Substitutions in an antibody Fv against a Mucilaginibacter cupin

The starting design is an antibody Fv that sets all six CDR loops against a loop-rich surface of its target, a quercetin dioxygenase-like cupin family protein from Mucilaginibacter.

Target: MDNKVFNQFADIETREMTPGYFSRIIHTPGNTINFLEVKAGAVSPMHQHINHQCAFVIEGQFELTVDGVSQILDTGTYAIIPPNVIHGGRAITDCKLVDIFDPVREDFKF

Starting design: VH: QVQLVQSGAEVKKPGASVKVSCKAFGYTFTYYNMHWVRQAPGQGLEWVGWIDPYEGETNYAQKFQGRVTMTRDTSISTAYMELSRLRSDDTAVYYCARPYSPFSNGLIWGQGTMVTVSS VL: DIQMTQSPSSVSASVGDRVTIACRASESITGALNWYQQRPGKAPQLLIYAASYLASGVPSRFSGSGSGTDFTLTINSLQPEDFATYYCQQNYISPLTFGGGTKLEIK

Backbone model:
Amino acid sequence: MDNKVFNQFADIETREMTPGYFSRIIHTPGNTINFLEVKAGAVSPMHQHINHQCAFVIEGQFELTVDGVSQILDTGTYAIIPPNVIHGGRAITDCKLVDIFDPVREDFKF
Amino acid sequence: QVQLVQSGAEVKKPGASVKVSCKAFGYTFTYYNMHWVRQAPGQGLEWVGWIDPYEGETNYAQKFQGRVTMTRDTSISTAYMELSRLRSDDTAVYYCARPYSPFSNGLIWGQGTMVTVSS
Amino acid sequence: DIQMTQSPSSVSASVGDRVTIACRASESITGALNWYQQRPGKAPQLLIYAASYLASGVPSRFSGSGSGTDFTLTINSLQPEDFATYYCQQNYISPLTFGGGTKLEIK
């Protein structure tokens, strides 16, 4: 209904999605974009979903586990997680992350 | 309310096939994988596999590879599991299940379908 | 494949007791461990996910702990409705595998 072109980041409500994971979320017809601020030590439980995911580390160090293989991702690195691959992680430092999903994450529409 | 409603009990002879259905309510069917898990009488739980209803990708436990086929019909929000060349040790309750939440693949279960294989 | 071992296979207890059920993975699963309750003739129901998080509507007398290979489900102050079979399940890597179950019986 509202196809507003120009938006302010400050108007996006911050939500704690799992302990220590604070999200601002944007939806397009084809994608979901999740901007995350994550506290050091916070855990993303292992899970999978039908969505393709690109996970970017904008700031900090994040340990990502994909299909049983763990890697520490530093600022300026990213991972491409195919559909239906089990993954999760842990922030080593405070992190700023961006996750991009294709298709839309309907379970992120609040 | 999320609900998974399965087809009724089946009695089959060895060598036959069975197809169990699982109809989803209360959520967008294509956005969650559908798992199948079985439980023989008096026994524990055994994972059979999953289907991704969005693109139709499947993943089967090796034990069932070549005998199980998982499909779906997105127009009626229904997943199917077909098991062929049945034998008596396939007698079990077959459950469909979907992931609990976005951050957990703990499972929410259907009511189960008893499949009895006897001569 | 990751083997999941539960102990004990059965336990008898009284209403009001504290009960602890163990689950061990054959290799590290980090915290990727779920607990289910199955009452006789019913489907399993999720109690705990990611080792320690309660599913919605689960009473606080249930708790889970552990990481790596060793996990524990604890029921504080057992109630009549808690007499059931309990299963652990790993979702760290495919294929998903379950423990053999622990049957909790009324003494």

Numbering is sequential along each chain. The heavy chain surrounds target Asn84 and reaches target Glu106 to Phe108, while the light chain gathers around target Met46. All structures and outcomes here come from computer prediction, with nothing measured. Each step modifies the incumbent, the best design so far.

1. Q: Heavy-chain Tyr31 rests on target Glu106, and heavy-chain Phe103 on target Met17 and Phe108. Do p.Tyr31Trp and p.Phe103Asn give the target a stronger partner?

A: No, a far weaker one is predicted. No reliable pose emerges, so added bulk at 31 and added polarity at 103 both remain possible causes.

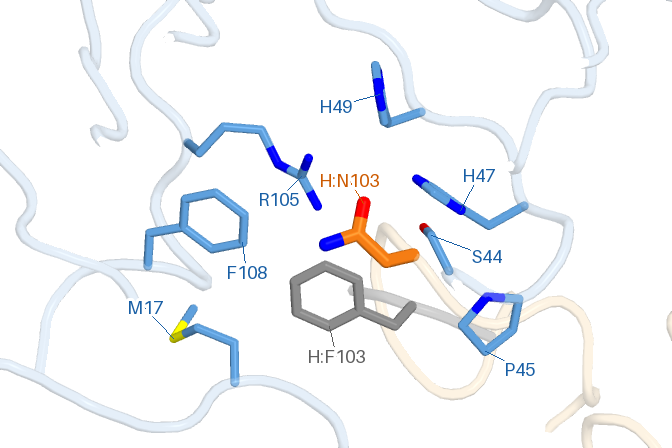
Heavy-chain p.Phe103Asn is overlaid on the incumbent's pose, old side chain gray and new orange, with target residues including Met17 and Phe108 blue. These views use one predicted model apiece and draw its polar contacts as dashes; the text follows the consensus of the predictions, so the two can differ.

2. Q: Heavy-chain Asp52 touches target Ile50 and hydrogen-bonds to target Asn84; light-chain Asn91 bonds to target Met46's backbone. Do p.Asp52Asn and p.Asn91Gln weaken or strengthen the association?

A: They greatly weaken the predicted association, leaving the pose uncertain. Removing a charge or lengthening an amide may upset those hydrogen bonds.

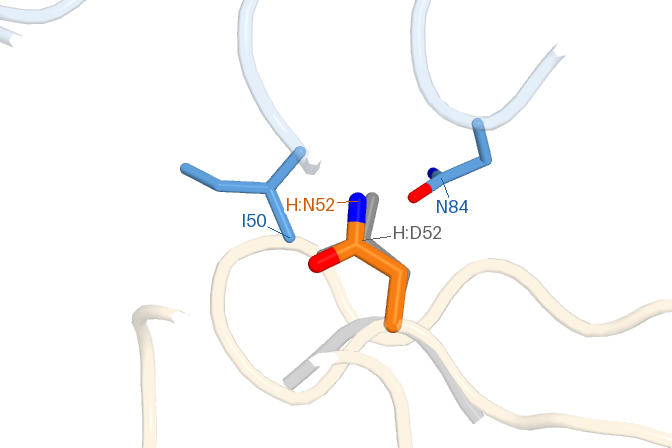
Heavy-chain p.Asp52Asn appears with target Ile50 and Asn84.

3. Q: Light-chain Thr30 and Ser94 graze target Met46 and Ile86, respectively. Do p.Thr30Tyr and p.Ser94Met enhance affinity?

A: No, predicted affinity is sharply diminished. The antibody cannot be placed confidently, so crowding by the larger side chains is only a guess.

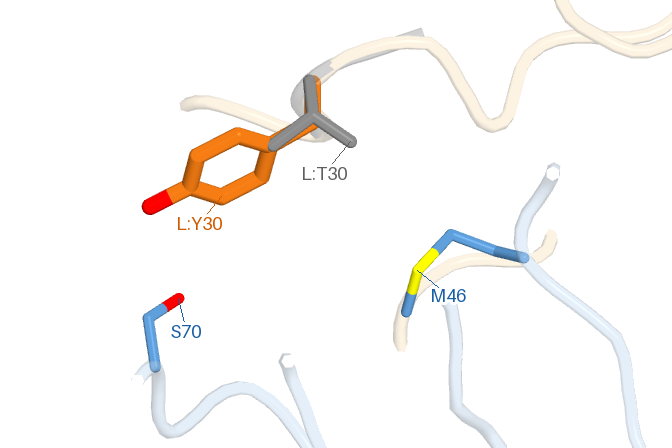
Light-chain p.Thr30Tyr is overlaid on the incumbent's pose near target Met46 and Ser70.

4. Q: Heavy-chain Tyr31 meets target Glu106; heavy-chain Pro102 contacts target Asp107 and Phe108, its backbone bonding to target Arg105. How do p.Tyr31Gly and p.Pro102Phe look for binding?

A: Unremarkable, with predicted binding about unchanged, and neither is kept. Heavy-chain Phe102 adds target Met17 and Phe110, but its neighbour Phe103 loses target Phe108, and Gly31 makes little contact. Gains and losses may cancel.

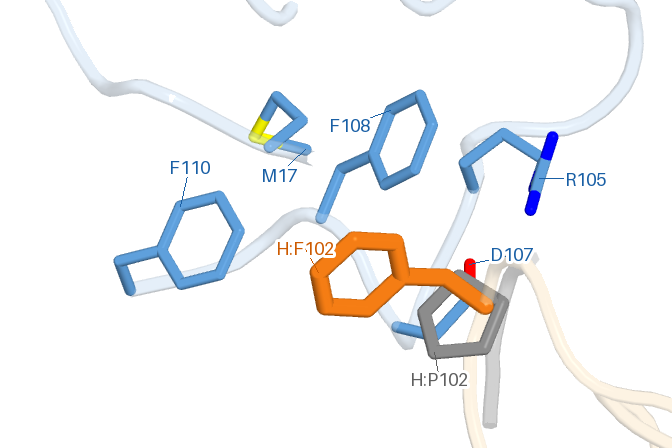
Heavy-chain p.Pro102Phe appears with target Met17, Asp107, Phe108 and Phe110.

5. Q: Heavy-chain Asp52 and Glu57 both hydrogen-bond to target Asn84. Does binding survive p.Asp52Ser and p.Glu57Lys intact?

A: No, modelled binding weakens severely, with no dependable pose. The target's amide plausibly needs one or both carboxylates as hydrogen-bond acceptors.

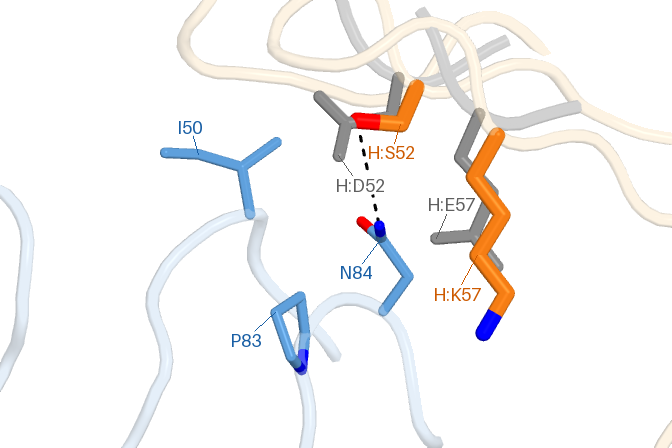
Heavy-chain p.Asp52Ser and p.Glu57Lys appear with target Ile50, Pro83 and Asn84.

6. Q: Heavy-chain Asn33 also hydrogen-bonds to target Asn84. Does p.Asn33Leu do anything to binding at all?

A: Yes, it strengthens predicted binding and enters the incumbent. Leucine lies against target Gln48 and Asn84, and heavy-chain Asn105 gains a hydrogen bond to that glutamine. Nonpolar packing apparently outweighs the bond given up.

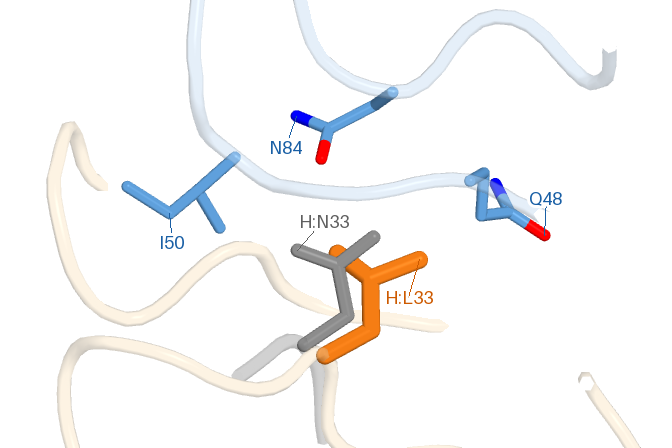
Heavy-chain p.Asn33Leu appears with target Gln48, Ile50 and Asn84.

7. Q: Heavy-chain Tyr31 contacts target Glu106, and heavy-chain Tyr32 brushes target Asp107. Do p.Tyr31Arg and p.Tyr32His make a stronger partner?

A: No, an equivalent one is predicted, so the incumbent stays. The arginine meets target Pro103 and Glu106, and the histidine target Asp107. These extra contacts bring no evident benefit, despite a positive charge beside acidic residues.

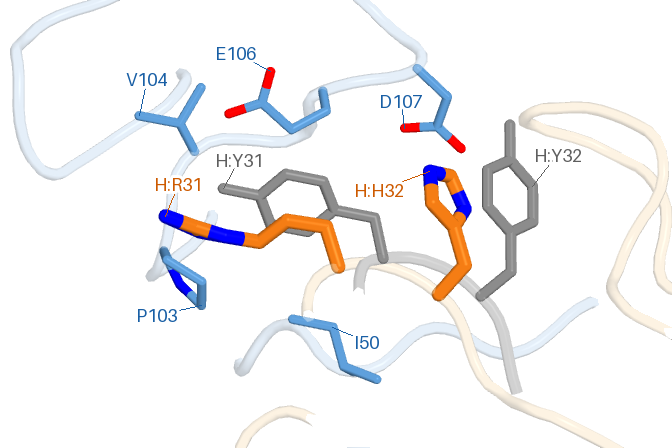
Heavy-chain p.Tyr31Arg and p.Tyr32His appear with target Pro103, Glu106 and Asp107.

8. Q: Heavy-chain Tyr31 leans on target Glu106, and light-chain Tyr92 on target Met46, Thr65 and Gly68. Do p.Tyr31Ser and p.Tyr92Phe weaken or strengthen the association?

A: They strengthen the computed association, and both carry forward. Phenylalanine keeps the same contacts without a hydroxyl. Serine touches little, but heavy-chain Thr28, Tyr32 and Pro102 settle against target Glu106, Asp107 and Phe108, respectively. Either substitution could be responsible.

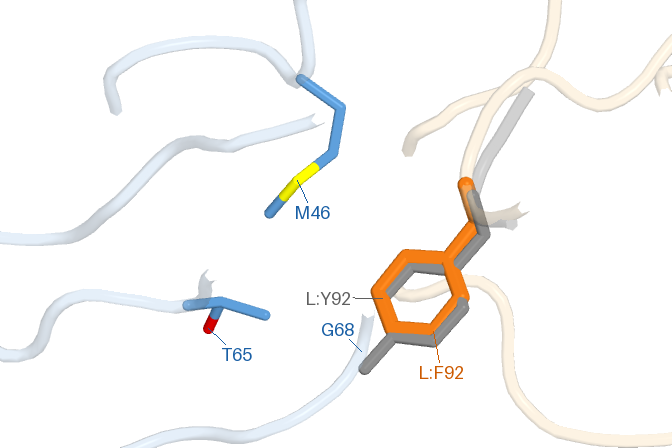
Light-chain p.Tyr92Phe appears with target Met46, Thr65 and Gly68.

9. Q: Heavy-chain Phe103 contacts target Met17 and Phe108, and heavy-chain Asn105 contacts target His47 and Gln48. Do p.Phe103Gly and p.Asn105Asp enhance affinity?

A: No, predicted affinity is comparable, and neither is kept. Glycine skims target Pro45 and His47, while aspartate retains a bond to target Gln48's backbone. The aromatic ring seems dispensable in this pairing.

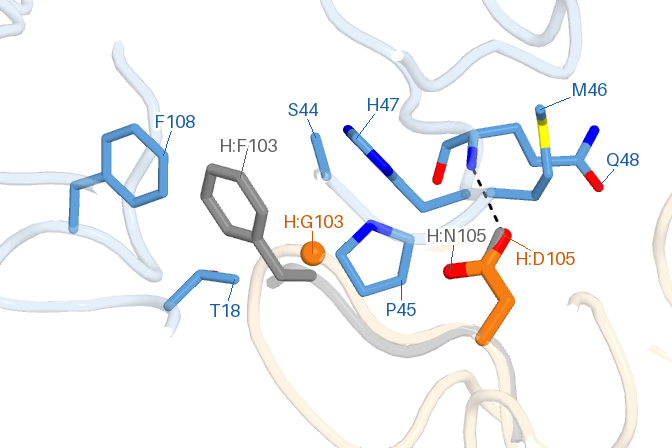
Heavy-chain p.Phe103Gly and p.Asn105Asp appear with target Pro45, His47, Gln48 and Phe108.

10. Q: Heavy-chain Leu33 touches target Gln48; light-chain Phe92 covers target Met46, Thr65 and Gly68. How do p.Leu33Asp and p.Phe92Ile look?

A: Poor; predicted binding deteriorates. Aspartate hydrogen-bonds to target Gln48, while isoleucine retains only target Gly68. Lost ring packing or the cost of burying a charge could explain it.

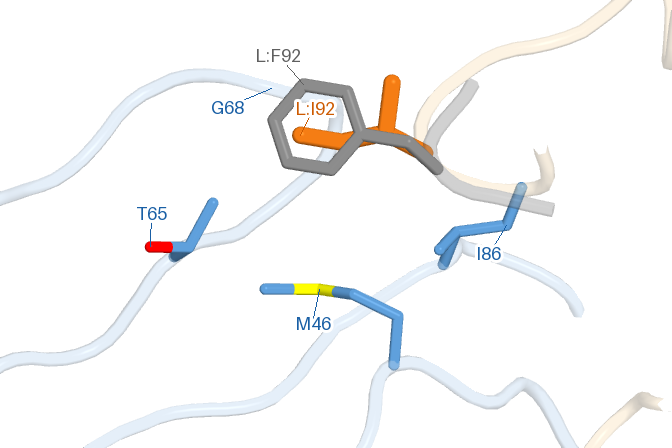
Light-chain p.Phe92Ile appears with target Met46, Thr65, Gly68 and Ile86.

11. Q: Light-chain Gly31 has no consistent target contact. Does binding survive p.Gly31Asp intact?

A: Yes, predicted binding is intact but no better, so glycine stays. Aspartate just grazes target Val43, probably too lightly to matter.

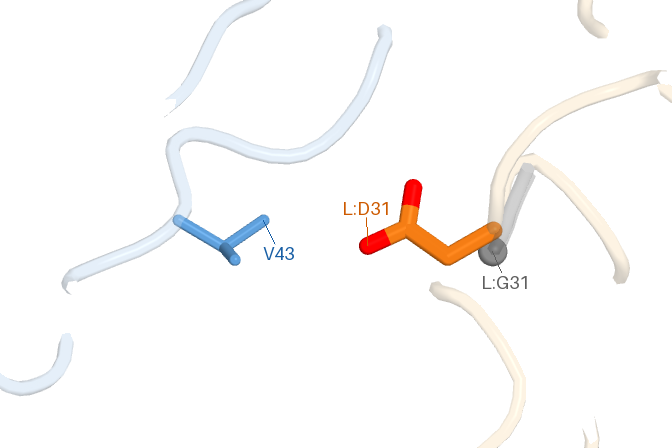
Light-chain p.Gly31Asp appears with target Val43.

12. Q: Heavy-chain Asn105 contacts target His47 and Gln48; light-chain Ile93 brushes target Asp67 and Ile86. Do p.Asn105Ala and p.Ile93Lys affect binding at all?

A: Not really; they are predicted to be neutral and are not kept. Both new residues make only glancing contact. Alanine forfeits the bond to target Gln48's backbone, suggesting that it is not essential.

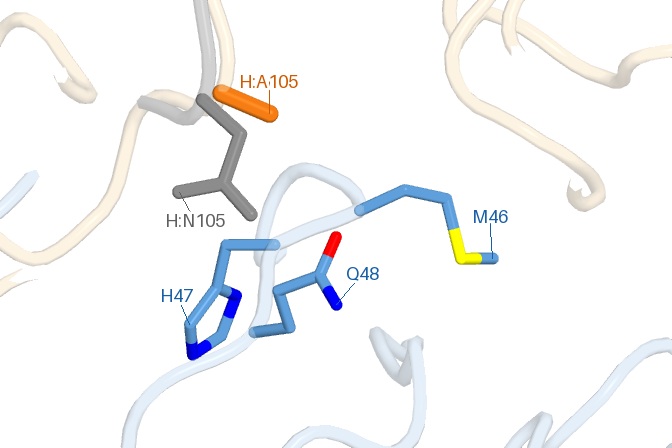
Heavy-chain p.Asn105Ala appears with target Met46, His47 and Gln48.

13. Q: Heavy-chain Pro102 rests on target Asp107 and Phe108; light-chain Ile93 skims target Asp67 and Ile86. Do p.Pro102Met and p.Ile93Lys make a stronger partner?

A: No, a weaker one is expected. Methionine adds target Met17 and Phe110, but the backbone bond to target Arg105 goes and heavy-chain Phe103 loses target Phe108. Since step 12 tolerates the lysine, suspicion falls on methionine, whose flexibility may unsettle the loop.

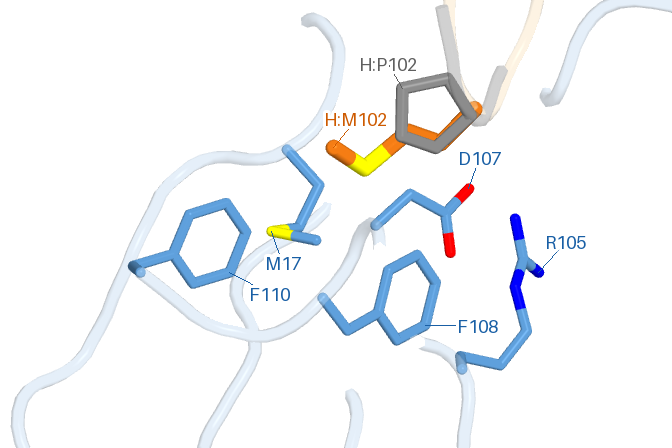
Heavy-chain p.Pro102Met appears with target Met17, Arg105, Phe108 and Phe110.

14. Q: Heavy-chain Leu33 and Asn105 both contact target Gln48, the latter also target His47. Do p.Leu33Gly and p.Asn105Ser weaken or strengthen the association?

A: They weaken the modelled association. Serine still bonds to target Gln48's backbone, but glycine only brushes target Ile50. With other replacements tolerated at 105, losing leucine's packing is the likelier cause.

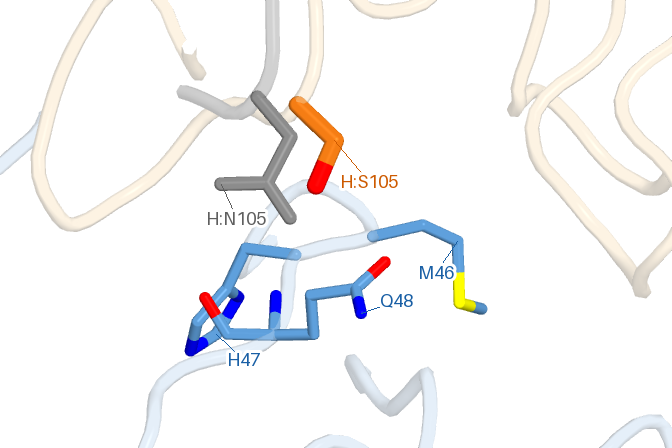
Heavy-chain p.Asn105Ser appears with target Met46, His47 and Gln48.

15. Q: Light-chain Ser52 makes no lasting target contact, and light-chain Tyr53 sits on target Pro19. Do p.Ser52Asp and p.Tyr53Arg enhance affinity?

A: Yes, predicted affinity is enhanced, and both are kept. Arginine hydrogen-bonds to target Thr18 and the backbone of target Val43, and lies against target Pro45. Aspartate stays unengaged, so arginine's reach and hydrogen-bond donors probably explain the gain, though it is not tested alone. Heavy-chain Pro102 loses its bond to target Arg105, which therefore seems expendable.

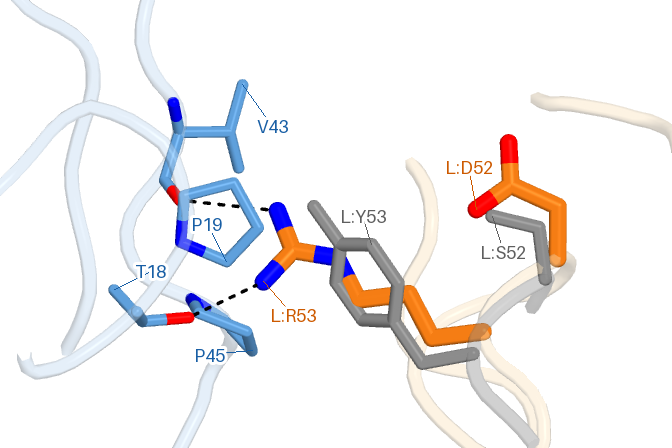
Light-chain p.Ser52Asp and p.Tyr53Arg appear with target Thr18, Pro19, Val43 and Pro45.

16. Q: Heavy-chain Ser31 grazes target Ile50 and Glu106; heavy-chain Tyr54 presses on target Ile50 and Pro103. How do p.Ser31Gly and p.Tyr54Lys look?

A: Poor; computed binding deteriorates. Both new residues scarcely reach the target, and heavy-chain Asn105 loses a bond to target Gln48. Step 4 tolerates this glycine, so lysine probably fails to replace the ring on that nonpolar patch.

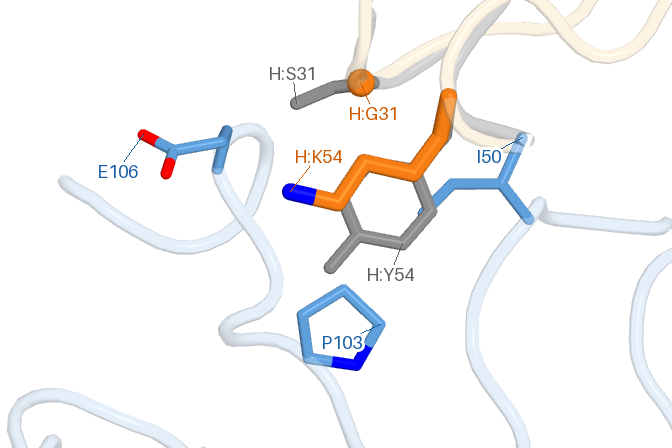
Heavy-chain p.Ser31Gly and p.Tyr54Lys appear with target Ile50, Pro103 and Glu106.

The best design comes from step 15. It has a confidently modelled interface and is predicted to bind far better than the start. It carries heavy-chain p.Tyr31Ser and p.Asn33Leu, with light-chain p.Ser52Asp, p.Tyr53Arg and p.Tyr92Phe.

Final design: VH: QVQLVQSGAEVKKPGASVKVSCKAFGYTFTSYLMHWVRQAPGQGLEWVGWIDPYEGETNYAQKFQGRVTMTRDTSISTAYMELSRLRSDDTAVYYCARPYSPFSNGLIWGQGTMVTVSS VL: DIQMTQSPSSVSASVGDRVTIACRASESITGALNWYQQRPGKAPQLLIYAADRLASGVPSRFSGSGSGTDFTLTINSLQPEDFATYYCQQNFISPLTFGGGTKLEIK

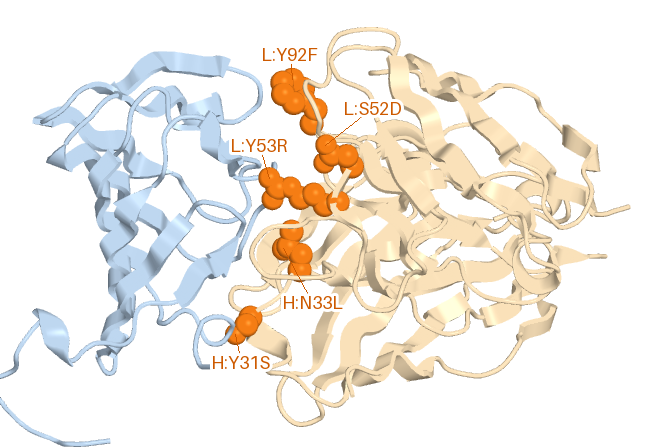
The final complex shows the target in pale blue, the binder in pale orange and substituted side chains as orange spheres.

On the heavy chain, the predictions favor nonpolar leucine at 33 against target Gln48, the only gain traced to a single substitution. They also favor keeping acidic side chains at 52 and 57 around target Asn84, and an aromatic ring at 54 over target Ile50 and Pro103. On the light chain, they favor arginine at 53 for target Thr18 and Val43, with asparagine at 91 and phenylalanine at 92 for target Met46.

Heavy-chain 31, 103 and 105 appear more forgiving, and extra contacts alone do not ensure a predicted gain. Judging from paired substitutions, the changes to avoid on the heavy chain are glycine or aspartate at 33, loss of the acids at 52 and 57, lysine at 54, methionine at 102, and tryptophan at 31 combined with asparagine at 103. On the light chain, the predictions count against losing the ring at 92 or enlarging 30 and 94 together.